Side-chain preferences of a minibinder against SepF

The binder covers a helical surface of the cell division inhibitor SepF from Lentzea flaviverrucosa. Leucine, valine, alanine and glycine form a nonpolar patch there, bordered by tyrosine, phenylalanine, histidine, several basic residues and a few acidic ones. All structures and binding outcomes described here are computed, and none has been measured.

Target sequence: MRLDDTAKFQPTAYRDLRSLGETYRDGQPVLLDLTDTSDADAKRFVDVSAGLVFHARGSMDKVSSRVFILTPPLKNPKQRDLG

Starting design, 94 residues: SKKELKENLLFLKYFVMGVLALVAMGEDDRSYEELEEDYDETAEEFGISSKVKKKMRKILMKGLKRLKEEGANPYEVIEDAEDELDAVIEEELN

Predicted starting complex, target first:
């Protein structure tokens, strides 16, 4: 269970997406919280975040209209290390 | 700075890839016109030159047409777009 390890980001500018990207690339799930973000910025941040996730081969799930979970890719794409 | 330019180009690249991915997954209902306007505003906010803005817009619109009109494989469309976007960024940074 990794709910407490999920990094919450409430970006106010696109430079905040840099820190989000670094956290995500380090393998940490990200909660993208746009509830206090303007409509124009929220749309923009969603589009950029989707590109980041797709580039990394991860996944993006909508929790609510303005809250998303970005899940990093598996470390081993074949998933043979289940123990 | 050159560091800021690279970051802004990468953000615009991710915007284009993200739009294509969302359309491919059926998670986006924006029209061509709405997507083009959103792209133009985003590129201007990132301070992207008119030359790069035009090049990356063509990549976006080509990908959208391949997805919506030609029934192209979504992974192929996105991979081709990424290659083209990377080429634009490399040229601009050199």
């Amino acid at each position: 269970m990794r709910l407490d390890d999920t990094a919450k980001f409430q970006p106010t500018a696109y430079r905040d997406l840099r820190s989000l990207g670094e956290t995500y690339r380090d393998g940490q799930p990200v909660l993208l919280d746009l509830t206090d973000t303007s409509d124009a910025d929220a749309k923009r941040f969603v589009d950029v975040s989707a590109g980041l996730v797709f580039h990394a081969r991860g996944s993006m799930d909508k929790v609510s209209s303005r809250v998303f979970i970005l899940t990093p890719p598996l470390k081993n794409p074949k998933q043979r290390d289940l123990g | 700075s050159k560091k800021e330019l690279k970051e802004n180009l990468l953000f615009l690249k991710y915007f284009v890839m993200g739009v294509l991915a969302l359309v491919a997954m059926g998670e986006d209902d924006r029209s061509y016109e709405e997507l083009e306007e959103d792209y133009d505003e985003t590129a201007e906010e990132f301070g992207i030159s008119s030359k790069v803005k035009k090049k990356m817009r063509k990549i976006l619109m080509k990908g959208l047409k391949r997805l919506k009109e030609e029934g192209a494989n979504p992974y192929e469309v996105i991979e081709d777009a990424e290659d083209e976007l990377d080429a634009v960024i490399e040229e601009e940074l050199n």

The binder's first helix lies across the nonpolar patch, with further contacts from its second and fourth helices and a loop. Each variant is made from the best design so far and compared with it. Mutations are always in the binder, and target residues are marked as such, which matters because both chains have a Y14.

F11R replaces a first-helix phenylalanine that rests against target L17, R18 and V48. The calculation disfavors this variant, and the starting design stays. No reliable bound arrangement emerges. A likely reason is that arginine brings a positive charge to a largely nonpolar site that already has target R18 beside it.

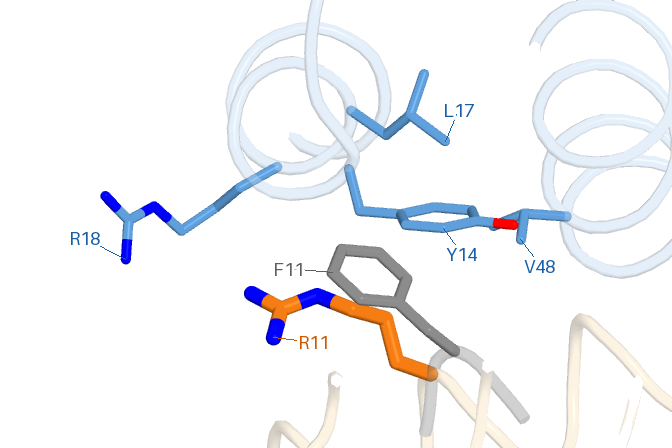
F11R beside target Y14, L17, R18 and V48, with the old side chain in gray, the new one in orange and target residues in blue. These views use one predicted model apiece and draw its polar contacts as dashes; the text follows the consensus of the predictions, so the two can differ.

F46L changes a second-helix residue that leans on target Y14. The calculation has no clear preference, so the mutation is not kept. Leucine still reaches that tyrosine, suggesting that the contact does not need an aromatic partner. Elsewhere, binder E79 gains a salt bridge to target R57, and binder F11 loses touch with target V48.

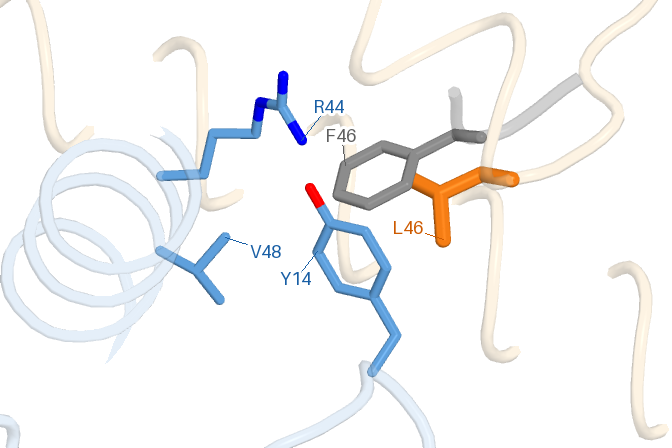
F46L with target Y14, R44 and V48.

Y14F/R30N alters a binder tyrosine lying against target G51, L52 and H55, and a loop arginine paired with target D47. The result is about level with the starting design, which is retained. F14 keeps the tyrosine's contacts, while N30 loses the salt bridge and only grazes target K43. New salt bridges from binder D28 to target K43 and binder D38 to target R44 may compensate.

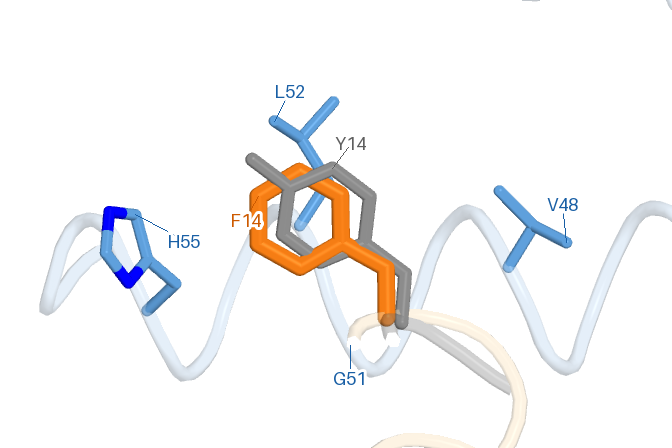
Binder Y14F with target V48, G51, L52 and H55.

E82D shortens a fourth-helix glutamate that hydrogen-bonds to target H55. It is neither favored nor disfavored, and is set aside. Aspartate keeps the negative charge but hardly reaches the histidine, so that hydrogen bond appears dispensable.

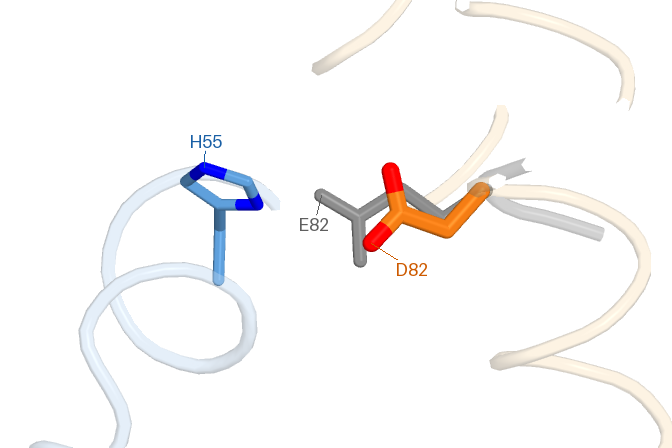
E82D next to target H55.

E79V affects another fourth-helix glutamate, one with no lasting target contact. The outcome is essentially unchanged, and E79 stays. Valine finds no steady partner either, which probably explains the indifference.

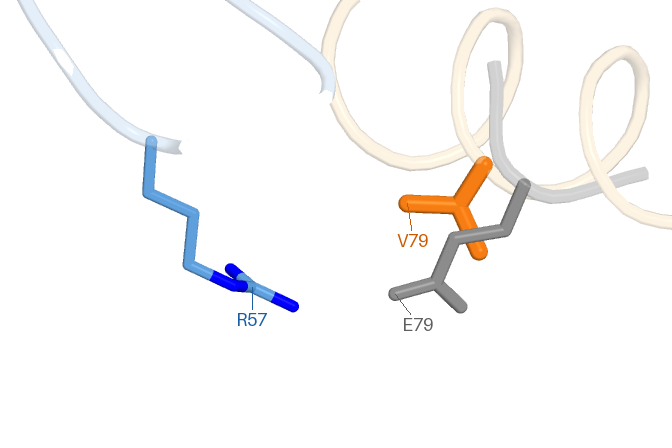
E79V with target R57.

F11P/F46Y changes both the ring that meets target L17, R18 and V48 and the ring that meets target Y14. The pair is disfavored by the calculation and dropped. The binder can no longer be placed with confidence. Proline removes a broad nonpolar surface and tends to disrupt helices, making it the likelier cause, although this variant does not separate the mutations.

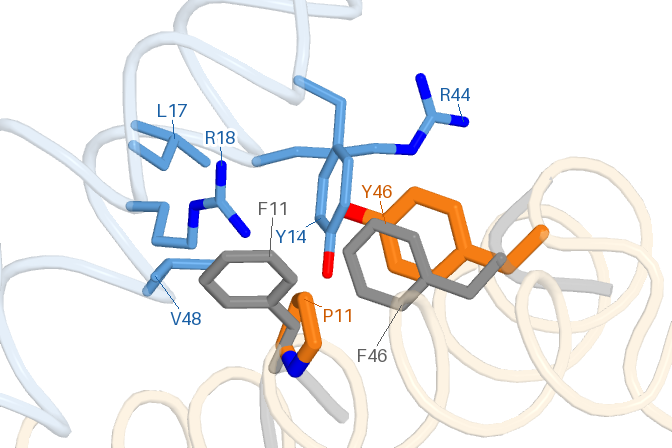
F11P/F46Y among target Y14, L17, R18, R44 and V48.

E82Y puts an aromatic side chain in place of the glutamate bonded to target H55. The calculation disfavors it, and it is not kept. The predicted complex is too uncertain to read contacts from. Since aspartate is tolerated here, added bulk or lost negative charge is a more plausible cause than the missing hydrogen bond.

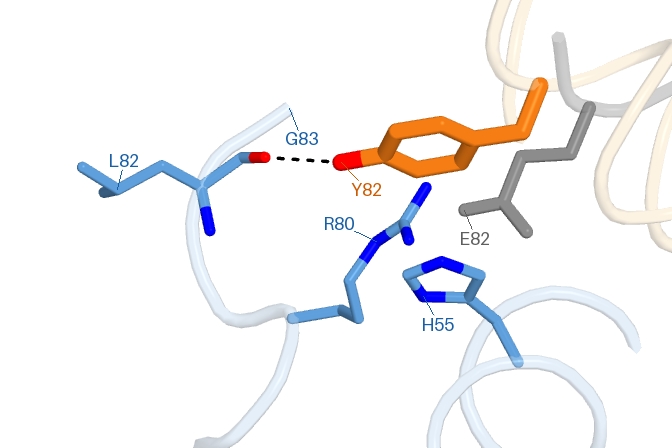
E82Y with target H55, R80, L82 and G83.

E79D shortens the glutamate that has no steady partner in the starting design. The two designs come out about even, so the original remains. D79 forms a salt bridge with target R57. A surface ion pair often gains little over leaving both charges in water, which may be the case here.

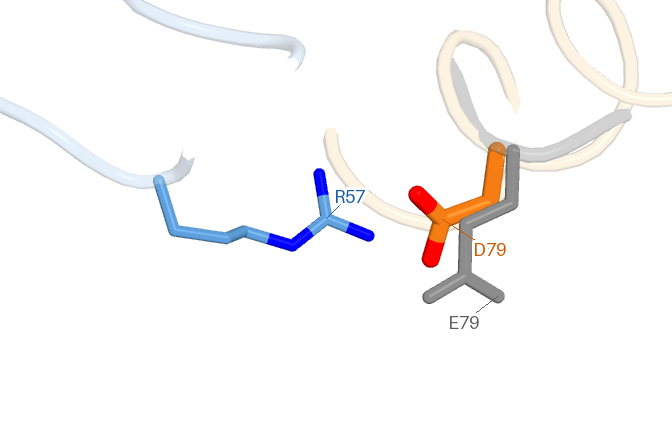
E79D next to target R57.

F11M/E82H exchanges the phenylalanine against target L17, R18 and V48 along with the glutamate at target H55. This combination is disfavored and left behind. It yields no dependable binding geometry. Methionine is nonpolar but lacks a rigid, flat ring, and histidine lacks the negative charge, so either change could contribute.

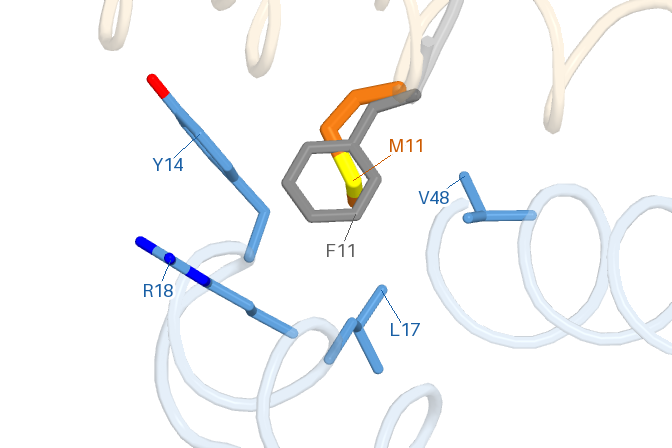
F11M laid onto the earlier design's pose, with target Y14, L17, R18 and V48.

E45A trims a second-helix glutamate that lies along target R44. It makes no appreciable difference to the calculation and is not adopted. Alanine gives up that contact and merely brushes target Y14, suggesting that E45 contributes little in the starting design.

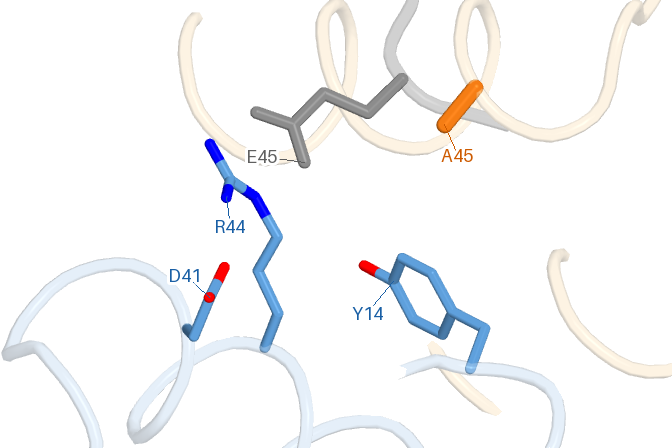
E45A with target Y14, D41 and R44.

K3D reverses a charge near the beginning of the first helix, where the lysine has no consistent target contact. The calculation is indifferent, and K3 is retained. Aspartate does not engage the target either, as expected for a position outside the interface.

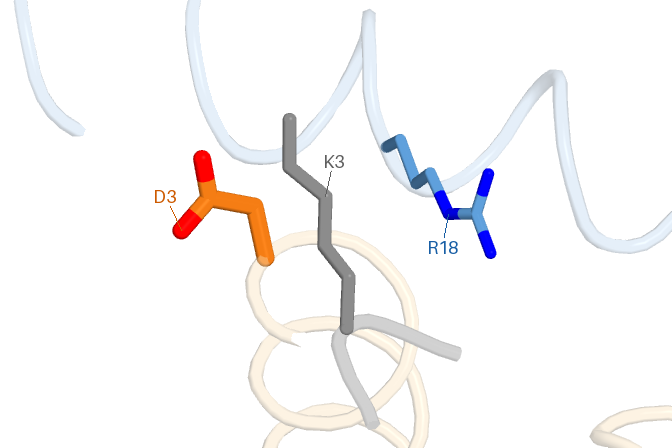
K3D with target R18.

E82R reverses the charge of the residue hydrogen-bonded to target H55. The variant is disfavored by the calculation, leaving the starting design as the best design so far. No trustworthy pose is found. Together with the aspartate and tyrosine results, this suggests that position 82 suits a modestly sized acidic side chain.

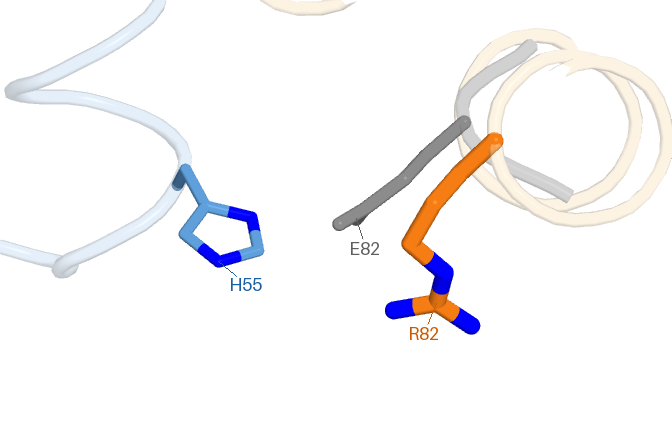
E82R next to target H55.

K13M/T42F replaces a lysine that just skims target H55 and a threonine that touches and hydrogen-bonds to target R44. The calculation strongly favors the pair, and it becomes the best design so far. M13 settles against target H55, while F42 reaches from the second helix to target Y14 and V48. Covering more nonpolar surface plausibly outweighs the lost hydrogen bond, but neither mutation can be credited alone.

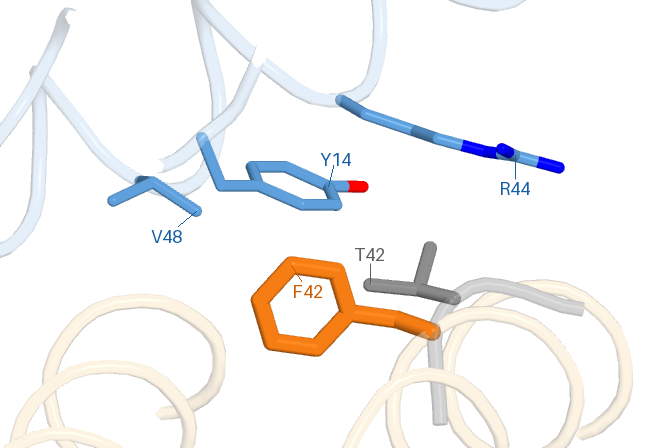
T42F with target Y14, R44 and V48.

F46Y/E82R is made in this new background, where F46 only grazes target Y14, and E82 touches target H55 and forms salt bridges with target R57 and R80. The variant is disfavored, and neither mutation is kept. Y46 remains a marginal contact. R82 hydrogen-bonds to the backbone of target H55 but sits close to the like charge of target R57, and binder E7 loses its salt bridge to target R18. Trading attraction for repulsion at position 82 is a likely cost, consistent with E82R alone.

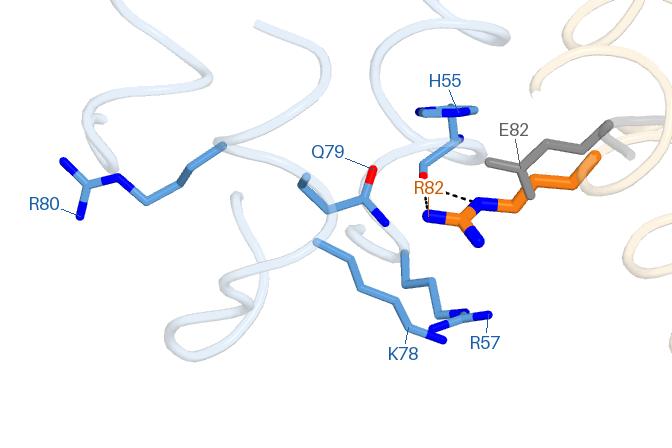
E82R among target H55, R57, K78, Q79 and R80.

F11Y adds a hydroxyl to the ring that now sits among target Y14, L17, R18 and V48. This mutation is favored by the calculation and joins K13M/T42F. Tyrosine keeps those contacts and adds hydrogen bonds to target R25 and the backbone of target L17. Nearby, target R18 lets go of binder E7 and hydrogen-bonds to binder N8. The gain probably comes from preserving the ring's fit while reaching polar groups at the edge of the site.

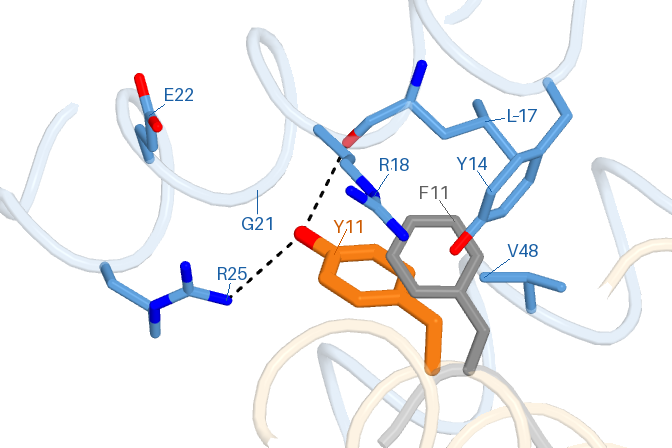
F11Y with target Y14, L17, R18, G21, E22, R25 and V48.

Y14V/F42N changes two aromatic residues. Binder Y14 covers target V48, G51, L52 and H55 and hydrogen-bonds to target R25, while binder F42 lies against target Y14, R44 and V48. The calculation strongly disfavors the variant, and both rings stay. The binder has no well-defined placement on the target. Valine and asparagine probably cover too little of the nonpolar patch, though the share of each in the loss is unknown.

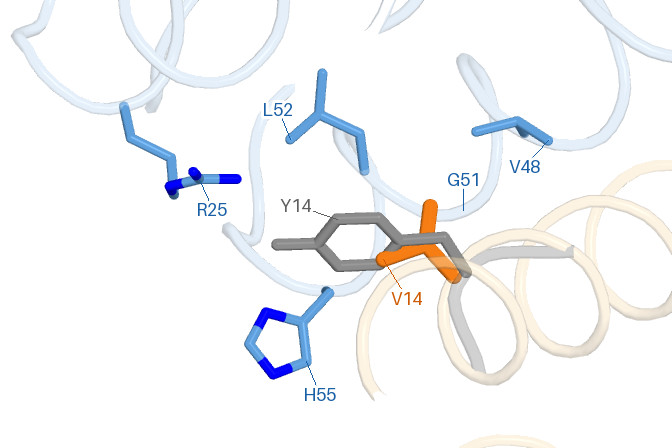
Binder Y14V laid onto the earlier design's pose, with target R25, V48, G51, L52 and H55.

E45A/E79L replaces glutamates that now form salt bridges with target R44 and R57, respectively. The combination is disfavored and not carried forward. A45 meets target Y14 and L79 meets target F54, and binder D38 takes up a salt bridge to target R44. However, the contacts of binder A21 with target F54, binder R30 with target K43 and binder F42 with target R44 disappear. Removing either charge was neutral in the starting design, which lacked both glutamate bridges, so the cost may reflect their new roles or their joint removal.

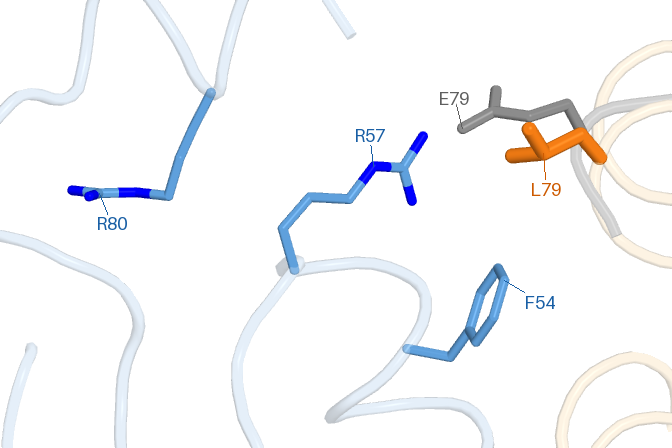
E79L with target F54, R57 and R80.

F46L is tried again, now alongside F11Y/K13M/T42F, with the phenylalanine resting on target Y14. Here the calculation favors it, and it enters the best design so far. Leucine holds the same contact. Binder N8 shifts its hydrogen bond from target R18 to target Y14, binder E7 returns to target R18, and binder F15 reaches target R44. Binder Y11 loses its bond to the backbone of target L17, and binder A21 leaves target F54. Since the same mutation was neutral earlier, the smaller side chain may help only once F42 occupies the neighboring helical turn, but the contacts do not establish this.

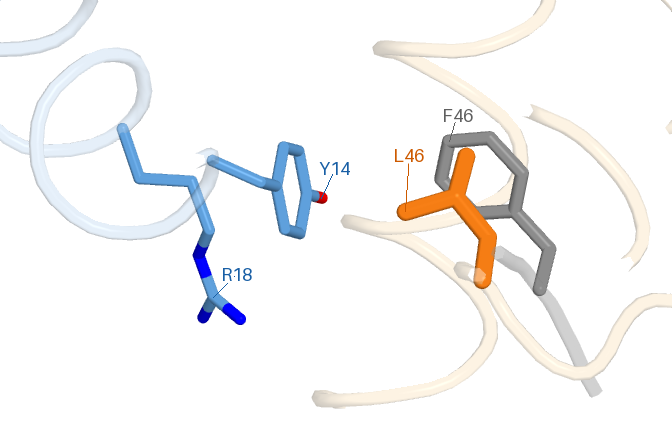
F46L with target Y14 and R18.

F15R/L22N alters first-helix residues that lie against target R44, D47 and V48 in the case of F15, and target V46, D47 and A50 in the case of L22. It is strongly disfavored by the calculation and is discarded. Both new residues engage target D47, R15 through a salt bridge and N22 through a hydrogen bond. Yet R15 also approaches the positive charge of target R44, and N22 gives up target V46 and A50. Binder E4, N8 and F42 lose contacts as well. The new polar pairings apparently cannot repay the repulsion and the lost nonpolar contact.

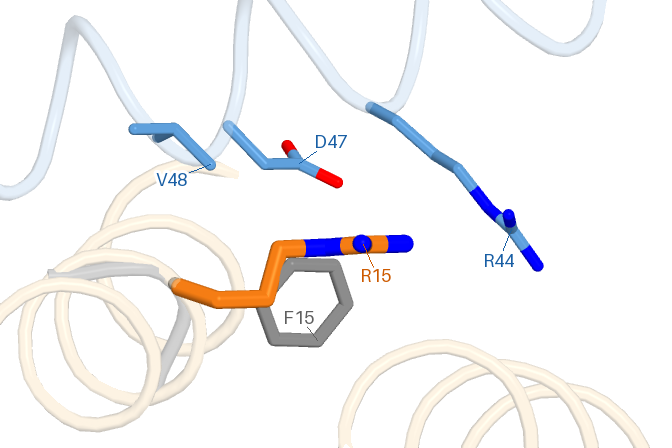
F15R with target R44, D47 and V48.

The best design overall carries F11Y/K13M/T42F/F46L, and the calculation strongly favors it over the start, with a confidently predicted interface.

Final sequence: SKKELKENLLYLMYFVMGVLALVAMGEDDRSYEELEEDYDEFAEELGISSKVKKKMRKILMKGLKRLKEEGANPYEVIEDAEDELDAVIEEELN

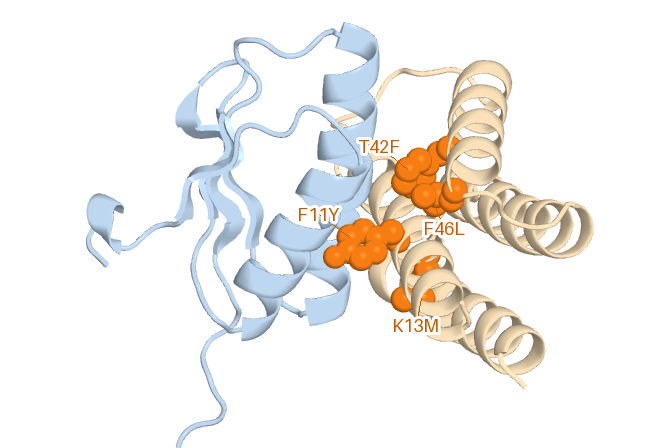
The whole final complex, with the target in pale blue, the binder in pale orange and the side chains that differ from the start as orange spheres.

Against this surface, the predictions favor a helix bearing large aromatic and nonpolar side chains at binder positions 11, 14, 15 and 22. Tyrosine does best among the residues tried at 11, with its ring against target Y14, R18 and V48 and its hydroxyl reaching target R25. Position 14 suits a ring over target G51, L52 and H55, and phenylalanine appears tolerated there in the starting design. Binder F15 and L22 cover the stretch from target R44 to A50, while binder M17, Y75 and I78, none of them varied, surround target F54. On the second helix, the favored combination is phenylalanine at 42 and leucine at 46, both against target Y14. The support for F42 is shared with M13, although M13 is not among the final contacts.

Around this core, the predictions favor keeping acidic residues near the target's arginines. Binder E4 pairs with target R18 and binder E45 with target R44. Position 82 fares better with glutamate or aspartate than with tyrosine or arginine, even though it is not a steady contact in the final model. The changes to avoid are positive charge at 11 or 82, removing the acids at 45 and 79 together, and exchanging the central nonpolar residues for small or strongly polar ones, even when the replacements offer a new salt bridge or hydrogen bond.